# Side-chain edits in a minibinder against the PH domain of mouse Ras-specific guanine nucleotide-releasing factor 1

The starting design was a helical minibinder of 80 residues that laid its first two helices across the strands and adjoining loops of its target, the PH domain of mouse Ras-specific guanine nucleotide-releasing factor 1. All structures and binding outcomes described here were computed, and none was measured in the laboratory.

Target sequence: DGTRKGYLSKRSADNPKWQTKWFALLQNLLFYFESDSSPRPSGLYLLEGSICKRAPSPKRGTSSKESGEKQQHYFTVNFSNDSQKTLELRTEDAKDCDEWVAAIARASY

Starting binder sequence: MKKKKKKKNKRRIFELLMFAMGKAFELEVEGRTKLALRILKRLLSILIERREEVSEEEIEEFLRSYLRIVERIKKAEKSQ

Structure prediction before any mutation:
């Protein structure tokens, strides 16, 4: 329970570029892979005690008018420990964004 | 559609558990012992909950790795 998977884009604080990864939620562990066909994860986050919420479109390195016409929907995960930095995420589908936020919030309990 | 649903190796729970075990080990080496222990406790919980998805050999391998990391943590605490 709490299982969800799909593509999201993530961004690190020291690189303005968003990178698309395949995310898979397993209980309160959030794994990510380079693609849905990758055999091994690239990393993971422990969601225990995290706070996940919708976020406004960031101004740095992002344009709502860029090519593609697709609205992006952003959310962040803030962790309860000092070892995991804030995770910035986005998806092209508003419903997908809301469902991810809900799933991660449930997993954080 | 030509895809068969009997792909046995695609992201088995055991492989995810062992990947996370490796991350817990890395955190322990980096001195982030509390986070490593929280991950280890979650992995054991997941294994117990989903044990029908793993073989007896896989359970033994998991437990060997788990205990090895726990023993490293205990040794590090005694060396302080």
């Amino acid at each position: 329970d709490g299982t969800r998977k799909g593509y999201l884009s993530k961004r690190s604080a020291d690189n303005p570029k968003w990178q698309t990864k395949w995310f898979a939620l397993l209980q309160n562990l959030l794994f990510y892979f380079e693609s849905d066909s990758s055999p091994r994860p690239s990393g993971l986050y422990l969601l225990e005690g995290s706070i996940c919420k919708r976020a406004p479109s960031p101004k740095r390195g992002t344009s709502s008018k860029e090519s593609g016409e697709k609205q992006q929907h952003y959310f962040t995960v803030n962790f309860s420990n000092d070892s995991q930095k804030t995770l910035e995420l986005r998806t092209e589908d508003a419903k997908d964004c809301d469902e991810w936020v809900a799933a991660i919030a449930r997993a954080s309990y | 559609m030509k895809k068969k649903k009997k792909k046995k190796n695609k992201r088995r729970i055991f492989e995810l558990l062992m990947f996370a075990m490796g991350k817990a080990f890395e955190l322990e080496v980096e001195g982030r012992t509390k986070l490593a222990l929280r991950i280890l406790k979650r992995l054991l919980s997941i294994l117990i909950e989903r044990r029908e998805e793993v073989s007896e050999e896989e359970i033994e391998e998991f437990l060997r790795s788990y205990l090895r990391i726990v023993e490293r943590i205990k040794k590090a605490e005694k060396s302080q």

On binder helix 1, I13, L16, F19, A20 and K23 covered a largely nonpolar surface formed by target L26, F31, F33, P41, G43 and L44. From the preceding loop, binder R11 lay against target F33 and hydrogen-bonded to the backbone of target S35, D36 and S38. Along helix 2, binder L35 and R38 rested on target L46, with R38 also forming a salt bridge to target E48. Further along, binder R42, I46 and E49 met the target's turn from L26 to L29.

Each round edited the incumbent, meaning the best binder so far.

## Round 1

Changing L to Q at position 16 and F to H at position 19 was predicted to be very harmful. Binder L16 had contacted target F31, F33 and P41, and binder F19 had covered target F31, P41, G43 and L44. The variant could not be placed reliably on the target, probably because polar side chains suited this nonpolar patch poorly.

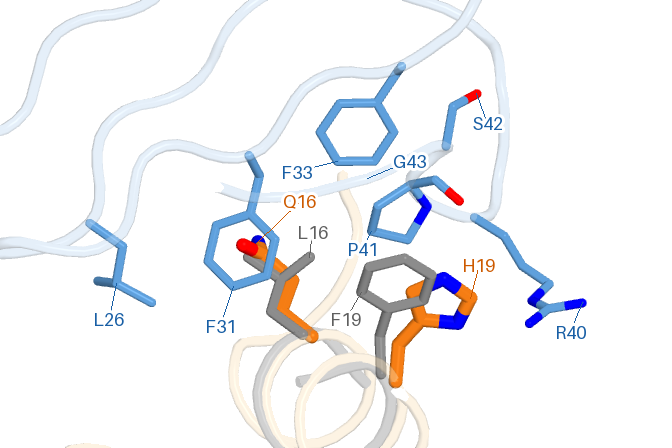
L to Q at position 16 and F to H at position 19, overlaid on the earlier pose, with old side chains gray, new ones orange and target residues, including F31, F33 and P41, blue. Here and below, any dashes link polar atoms that lie close in one sampled model; the discussion ignores those that don't recur across predictions.

## Round 2

With only F to Q at position 19, the design was predicted to bind much more weakly. Removing the ring that lay over target F31, P41, G43 and L44 was enough to leave the binding pose uncertain, even with binder L16 intact. This suggested that binder F19 was a hydrophobic anchor.

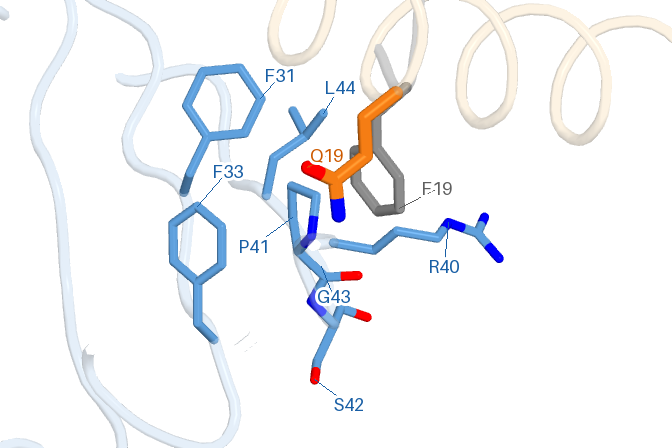
F to Q at position 19, overlaid on the earlier pose beside target F31, P41, G43 and L44.

## Round 3

The edit R to Y at position 50 was predicted to be helpful. On binder helix 2, the arginine had only grazed target L26, whereas the tyrosine packed against it. An aromatic ring plausibly offered the leucine a better surface than a flexible, charged chain. This variant became the incumbent.

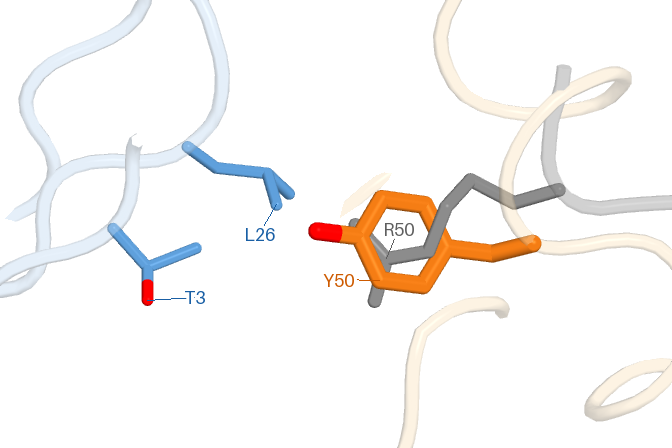
R to Y at position 50, with target T3 and L26.

## Round 4

Changing N to E at position 9 was predicted to be harmless but brought no gain, and it was not kept. The asparagine, in a binder loop, had no stable partner, while the glutamate formed a salt bridge with target K5. Such a pair may barely repay the cost of displacing water and ordering a loop.

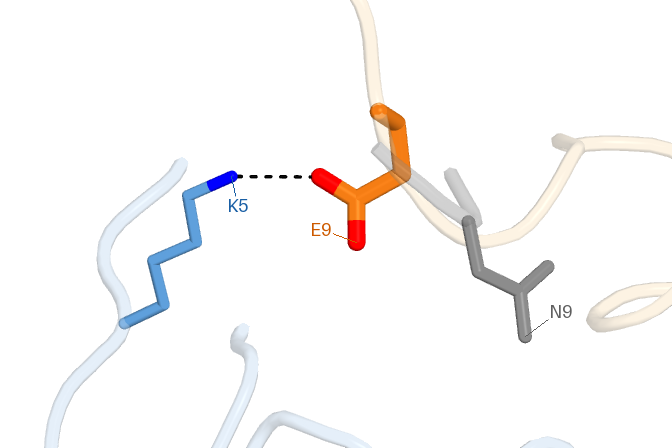
N to E at position 9 near target K5, with the old binder overlaid on the new pose.

## Round 5

Together, R to I at position 32 and L to F at position 43 were predicted to weaken binding greatly. Binder R32, in a loop, had touched and hydrogen-bonded to target S83, which isoleucine only brushed. On helix 2, phenylalanine lost the faint contact of binder L43 with target L29, and binder R42 came away from target Q27 and L29. The larger ring may have unsettled the helix, but neither edit was tested alone.

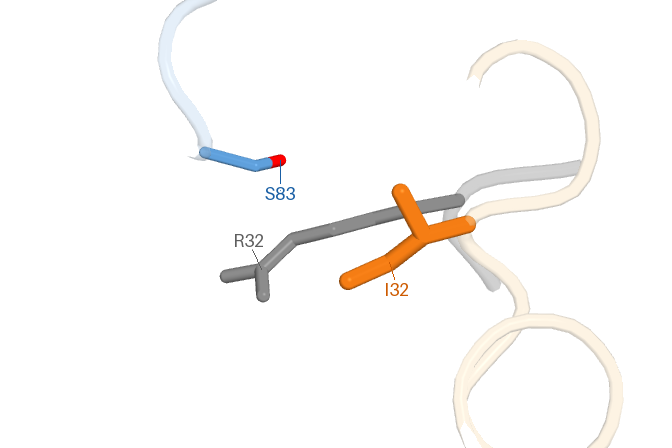
R to I at position 32, with target S83.

## Round 6

A variant carrying A to G at position 20 and R to A at position 42 was predicted to bind more tightly, and both edits joined Y50 in the incumbent. Binder A20 had rested on target F31, whereas glycine only skimmed target L44. Binder A42 gave up the arginine's hydrogen bonds to target Q27 and N28 but stayed against target L29, where binder L43 now packed too. Smaller side chains may have let the helices seat better, although the credit could not be divided between the edits.

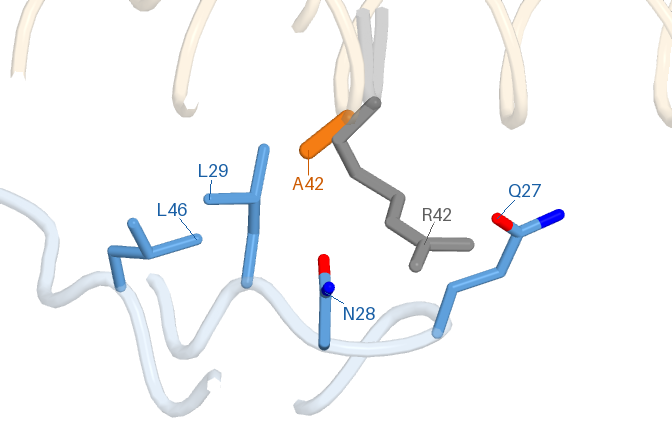
R to A at position 42, with target Q27, N28, L29 and L46.

## Round 7

The edit I to H at position 46 was predicted to be harmful. Like isoleucine, histidine reached from helix 2 to target L26, Q27 and L29, and it added a hydrogen bond to the L26 backbone. Elsewhere the binder gained polar contacts with target D82 but lost packing against target S42, N81 and S83. The new bonds apparently did not make up for a poorer fit.

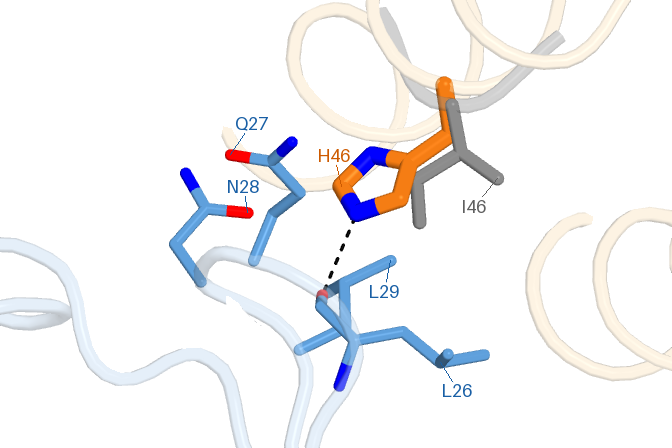
I to H at position 46, with target L26, Q27, N28 and L29.

## Round 8

Tried on the newer incumbent, N to E at position 9 left predicted binding essentially unchanged and was again set aside. This time neither side chain held a lasting target contact, and binder R11 stopped packing against target D36. The earlier salt bridge to target K5 thus appeared incidental.

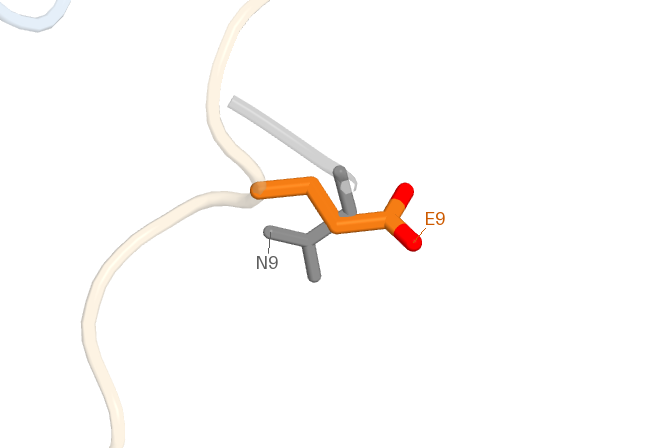
N to E at position 9, with no target residue near enough to draw.

## Round 9

Combining F to Y at position 19 with I to E at position 39 gave much weaker predicted binding. Tyrosine retained most of the ring's packing and added hydrogen bonds to the backbone of target S42 and G43. On helix 2, binder I39 had lain against target L46, but glutamate made only glancing contact with target L29, L44 and L46, and binder L35 also left L46. A charge among leucines was a likely cause, though a cost from the tyrosine could not be excluded.

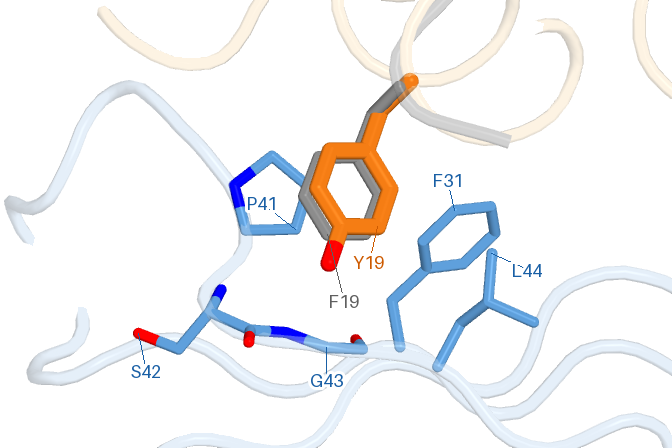
F to Y at position 19, with target F31, P41, S42, G43 and L44.

## Round 10

Changing A to L at position 42 was predicted to be strongly harmful. Leucine kept the contact with target L29 and reached target N28, but binder R11 lost its hydrogen bond to target S38, and binder R38 lost those to target E48 and S80. Since the longer, flexible arginine had been accommodated earlier, the difficulty may have been leucine's branched shape shifting the binder.

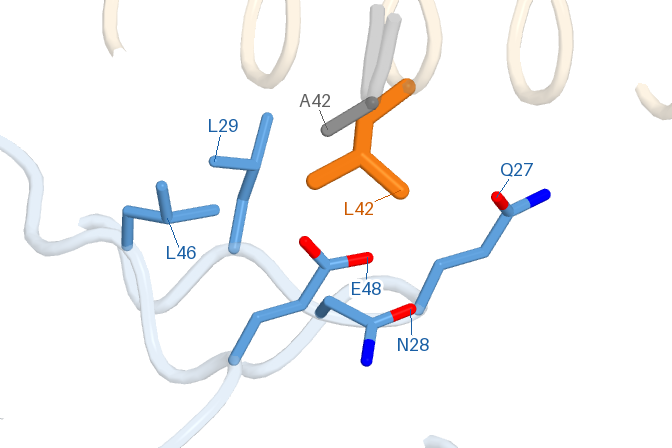
A to L at position 42, with target Q27, N28, L29, L46 and E48.

## Round 11

With R to Y at position 32 and I to R at position 39, the design was predicted to bind far more weakly. Tyrosine lost the hold of binder R32 on target S83, and the new arginine only grazed target L46 and Q84. Binder L35 and Y50 also slipped off target L46 and L26, respectively. As in round 9, a charge at position 39 was suspect but was not tested separately.

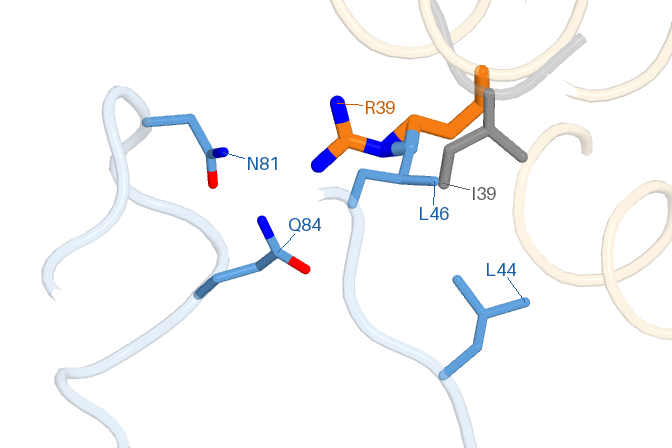
I to R at position 39, with target L44, L46, N81 and Q84.

## Round 12

The edits I to Y at position 46 and E to Q at position 49 were predicted to do considerable harm. Binder Q49 preserved the hydrogen bond to target Q27, but binder Y46 packed only on target L26, abandoning Q27 and L29. Binder R38 also lost its hydrogen bonds to target E48 and S80. The contacts suggested, without proving, that the ring fitted this turn poorly.

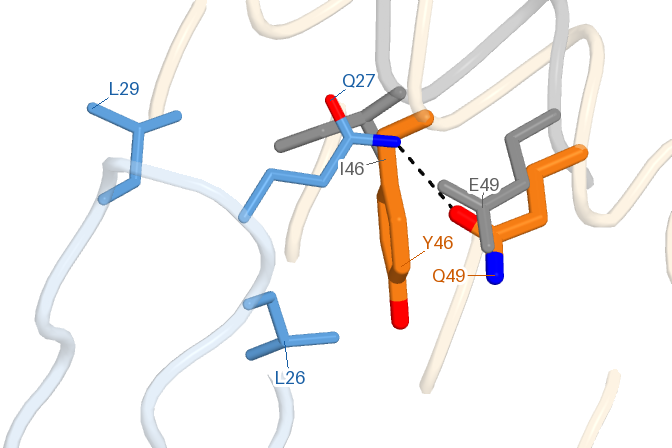
I to Y at position 46 and E to Q at position 49, with target L26, Q27 and L29.

## Round 13

Predicted binding was much weaker after the single edit F to L at position 19. Leucine touched target F33 and P41 but no longer covered target F31 or S42 to L44, and binder R11 lost its hydrogen bonds to the backbone of target S35 and D36. New helix 1 contacts with target L26 did not compensate. Beyond being nonpolar, this side chain seemed to need the broad, flat face of phenylalanine.

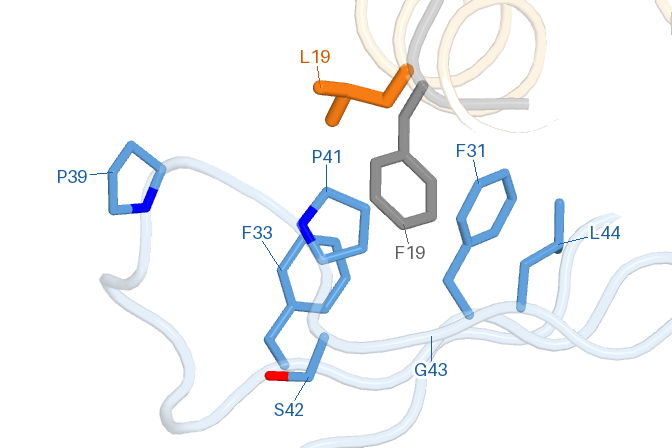
F to L at position 19, with target F31, F33 and P41 to L44.

## Round 14

The charge reversal K to E at position 75 was predicted to be harmless, with no benefit, so the incumbent stood. The site lay on binder helix 3, and neither side chain engaged the target steadily, which probably explained the indifference.

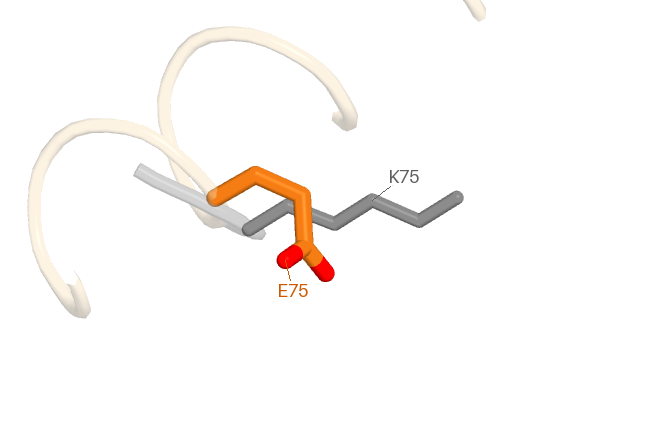
K to E at position 75, with no target residue within drawing distance.

## Round 15

Changing E to S at position 52 made no appreciable difference to predicted binding and was not adopted. Although the site lay on helix 2, just beyond binder E49 and Y50, neither glutamate nor serine found a consistent partner on the target.

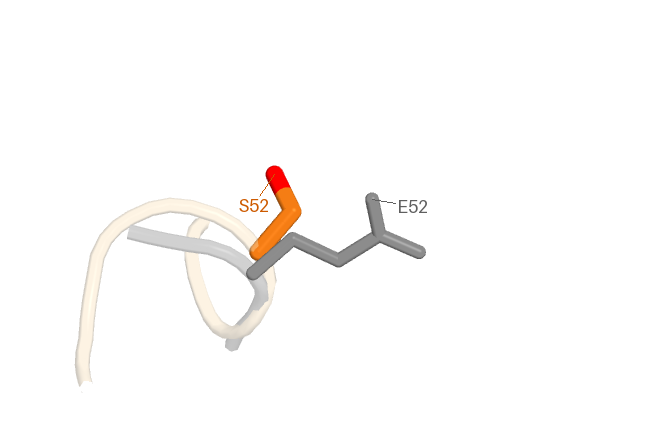
E to S at position 52, with no target residue close enough to show.

## Round 16

A variant with K to D at position 23 and R to L at position 38 was predicted to bind more weakly. Both sites kept their packing, against target L44 and L46 respectively. Leucine, however, could not reproduce the salt bridge from binder R38 to target E48, or its hydrogen bonds to the E48 backbone and target S80. That loss was a plausible cause, although the charge reversal at position 23 may have contributed.

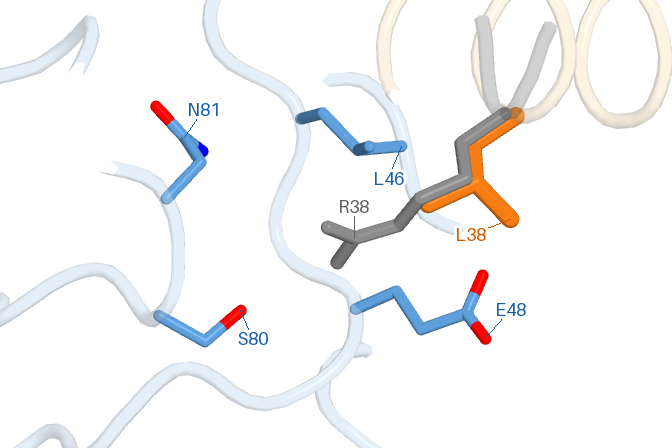
R to L at position 38, with target L46, E48, S80 and N81.

## Round 17

Pairing R to N at position 38 with I to Q at position 46 was predicted to be very harmful. The short asparagine scarcely reached target L46 and E48. Glutamine hydrogen-bonded to the backbone of target L26 and still touched Q27, but lost the isoleucine's packing on target L26 and L29. Helix 2 thus seemed loosened at both sites, in unknown proportion.

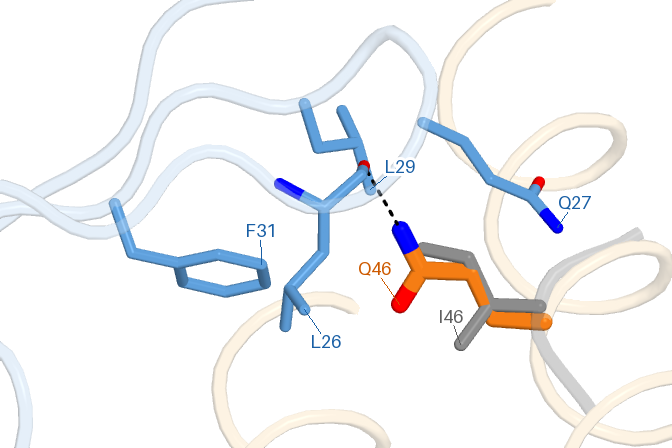
I to Q at position 46, with target L26, Q27, L29 and F31.

## Round 18

The edit E to M at position 15 was predicted to be neutral and was not carried forward. On binder helix 1, glutamate had made no persistent contact, whereas methionine lay against target R40 and P41. The contacts did not explain why this added packing brought no gain.

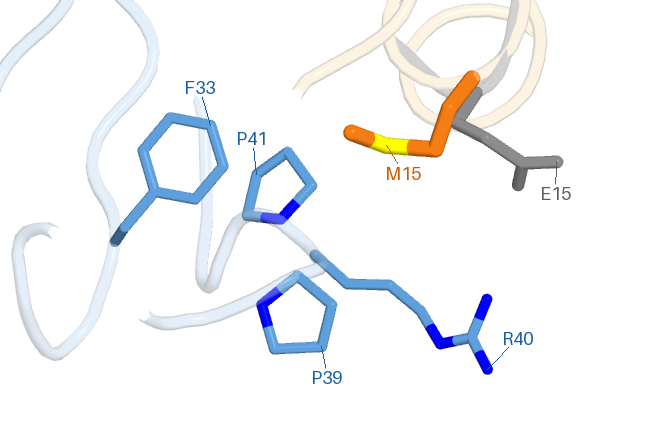
E to M at position 15, with target F33, P39, R40 and P41.

## Round 19

Changing L to Q at position 16 and G to K at position 20 was predicted to weaken binding severely, and no dependable pose emerged. Binder L16 had covered target F31, F33 and P41, while binder G20 had just brushed target L44. Losing the leucine's nonpolar surface, forcing a long charged chain where alanine and glycine had fitted, or both, could have dislodged helix 1.

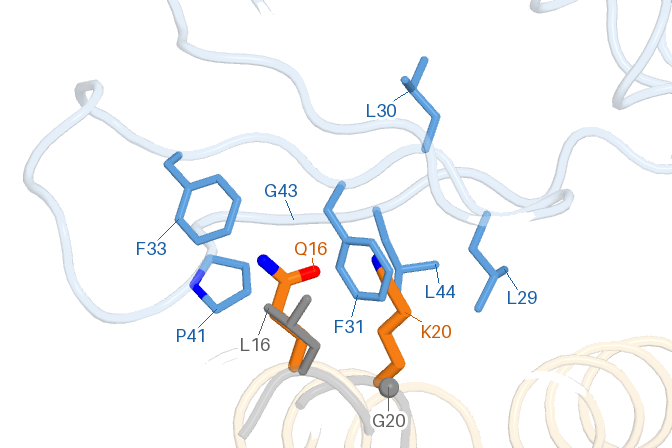
L to Q at position 16 and G to K at position 20, overlaid on the earlier pose near target F31, F33, P41 and L44.

## The final design

The best design was the incumbent from round 6, carrying A to G at position 20, R to A at position 42 and R to Y at position 50. It was predicted to bind much more tightly than the starting design, and its interface was modelled with confidence.

Final binder sequence: MKKKKKKKNKRRIFELLMFGMGKAFELEVEGRTKLALRILKALLSILIEYREEVSEEEIEEFLRSYLRIVERIKKAEKSQ

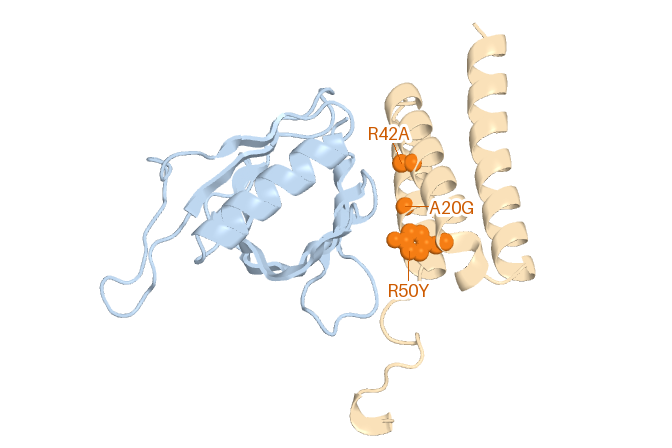
The whole final complex, with the target pale blue, the binder pale orange and side chains that differ from the start as orange spheres.

## What the target wanted from a binder

On helix 1, the predictions favored close nonpolar cover of target F31, F33 and P41 to L44. Binder F19 was the clearest requirement, since neither glutamine nor leucine could replace it. Leucine at position 16 and a small residue at position 20 also appeared preferable, though only paired edits supported this. Binder R11, never edited, held the backbone of the neighbouring target loop.

On helix 2, the predictions favored alanine at position 42, isoleucine at 46 and tyrosine at 50 against target L26 to L29. Paired edits further supported binder I39 against target L46, binder R38 reaching target E48 and S80, and binder R32 reaching target S83 from its loop.

The predictions argued against polar or charged replacements at the nonpolar sites, even ones that added hydrogen bonds, and against leucine at position 42. Extra peripheral contacts from positions 9 and 15 brought no predicted gain, nor did edits at the unengaged positions 52 and 75. Overall, they favored side chains shaped to fit the target's nonpolar surface, with polar contacts preserved around its edge.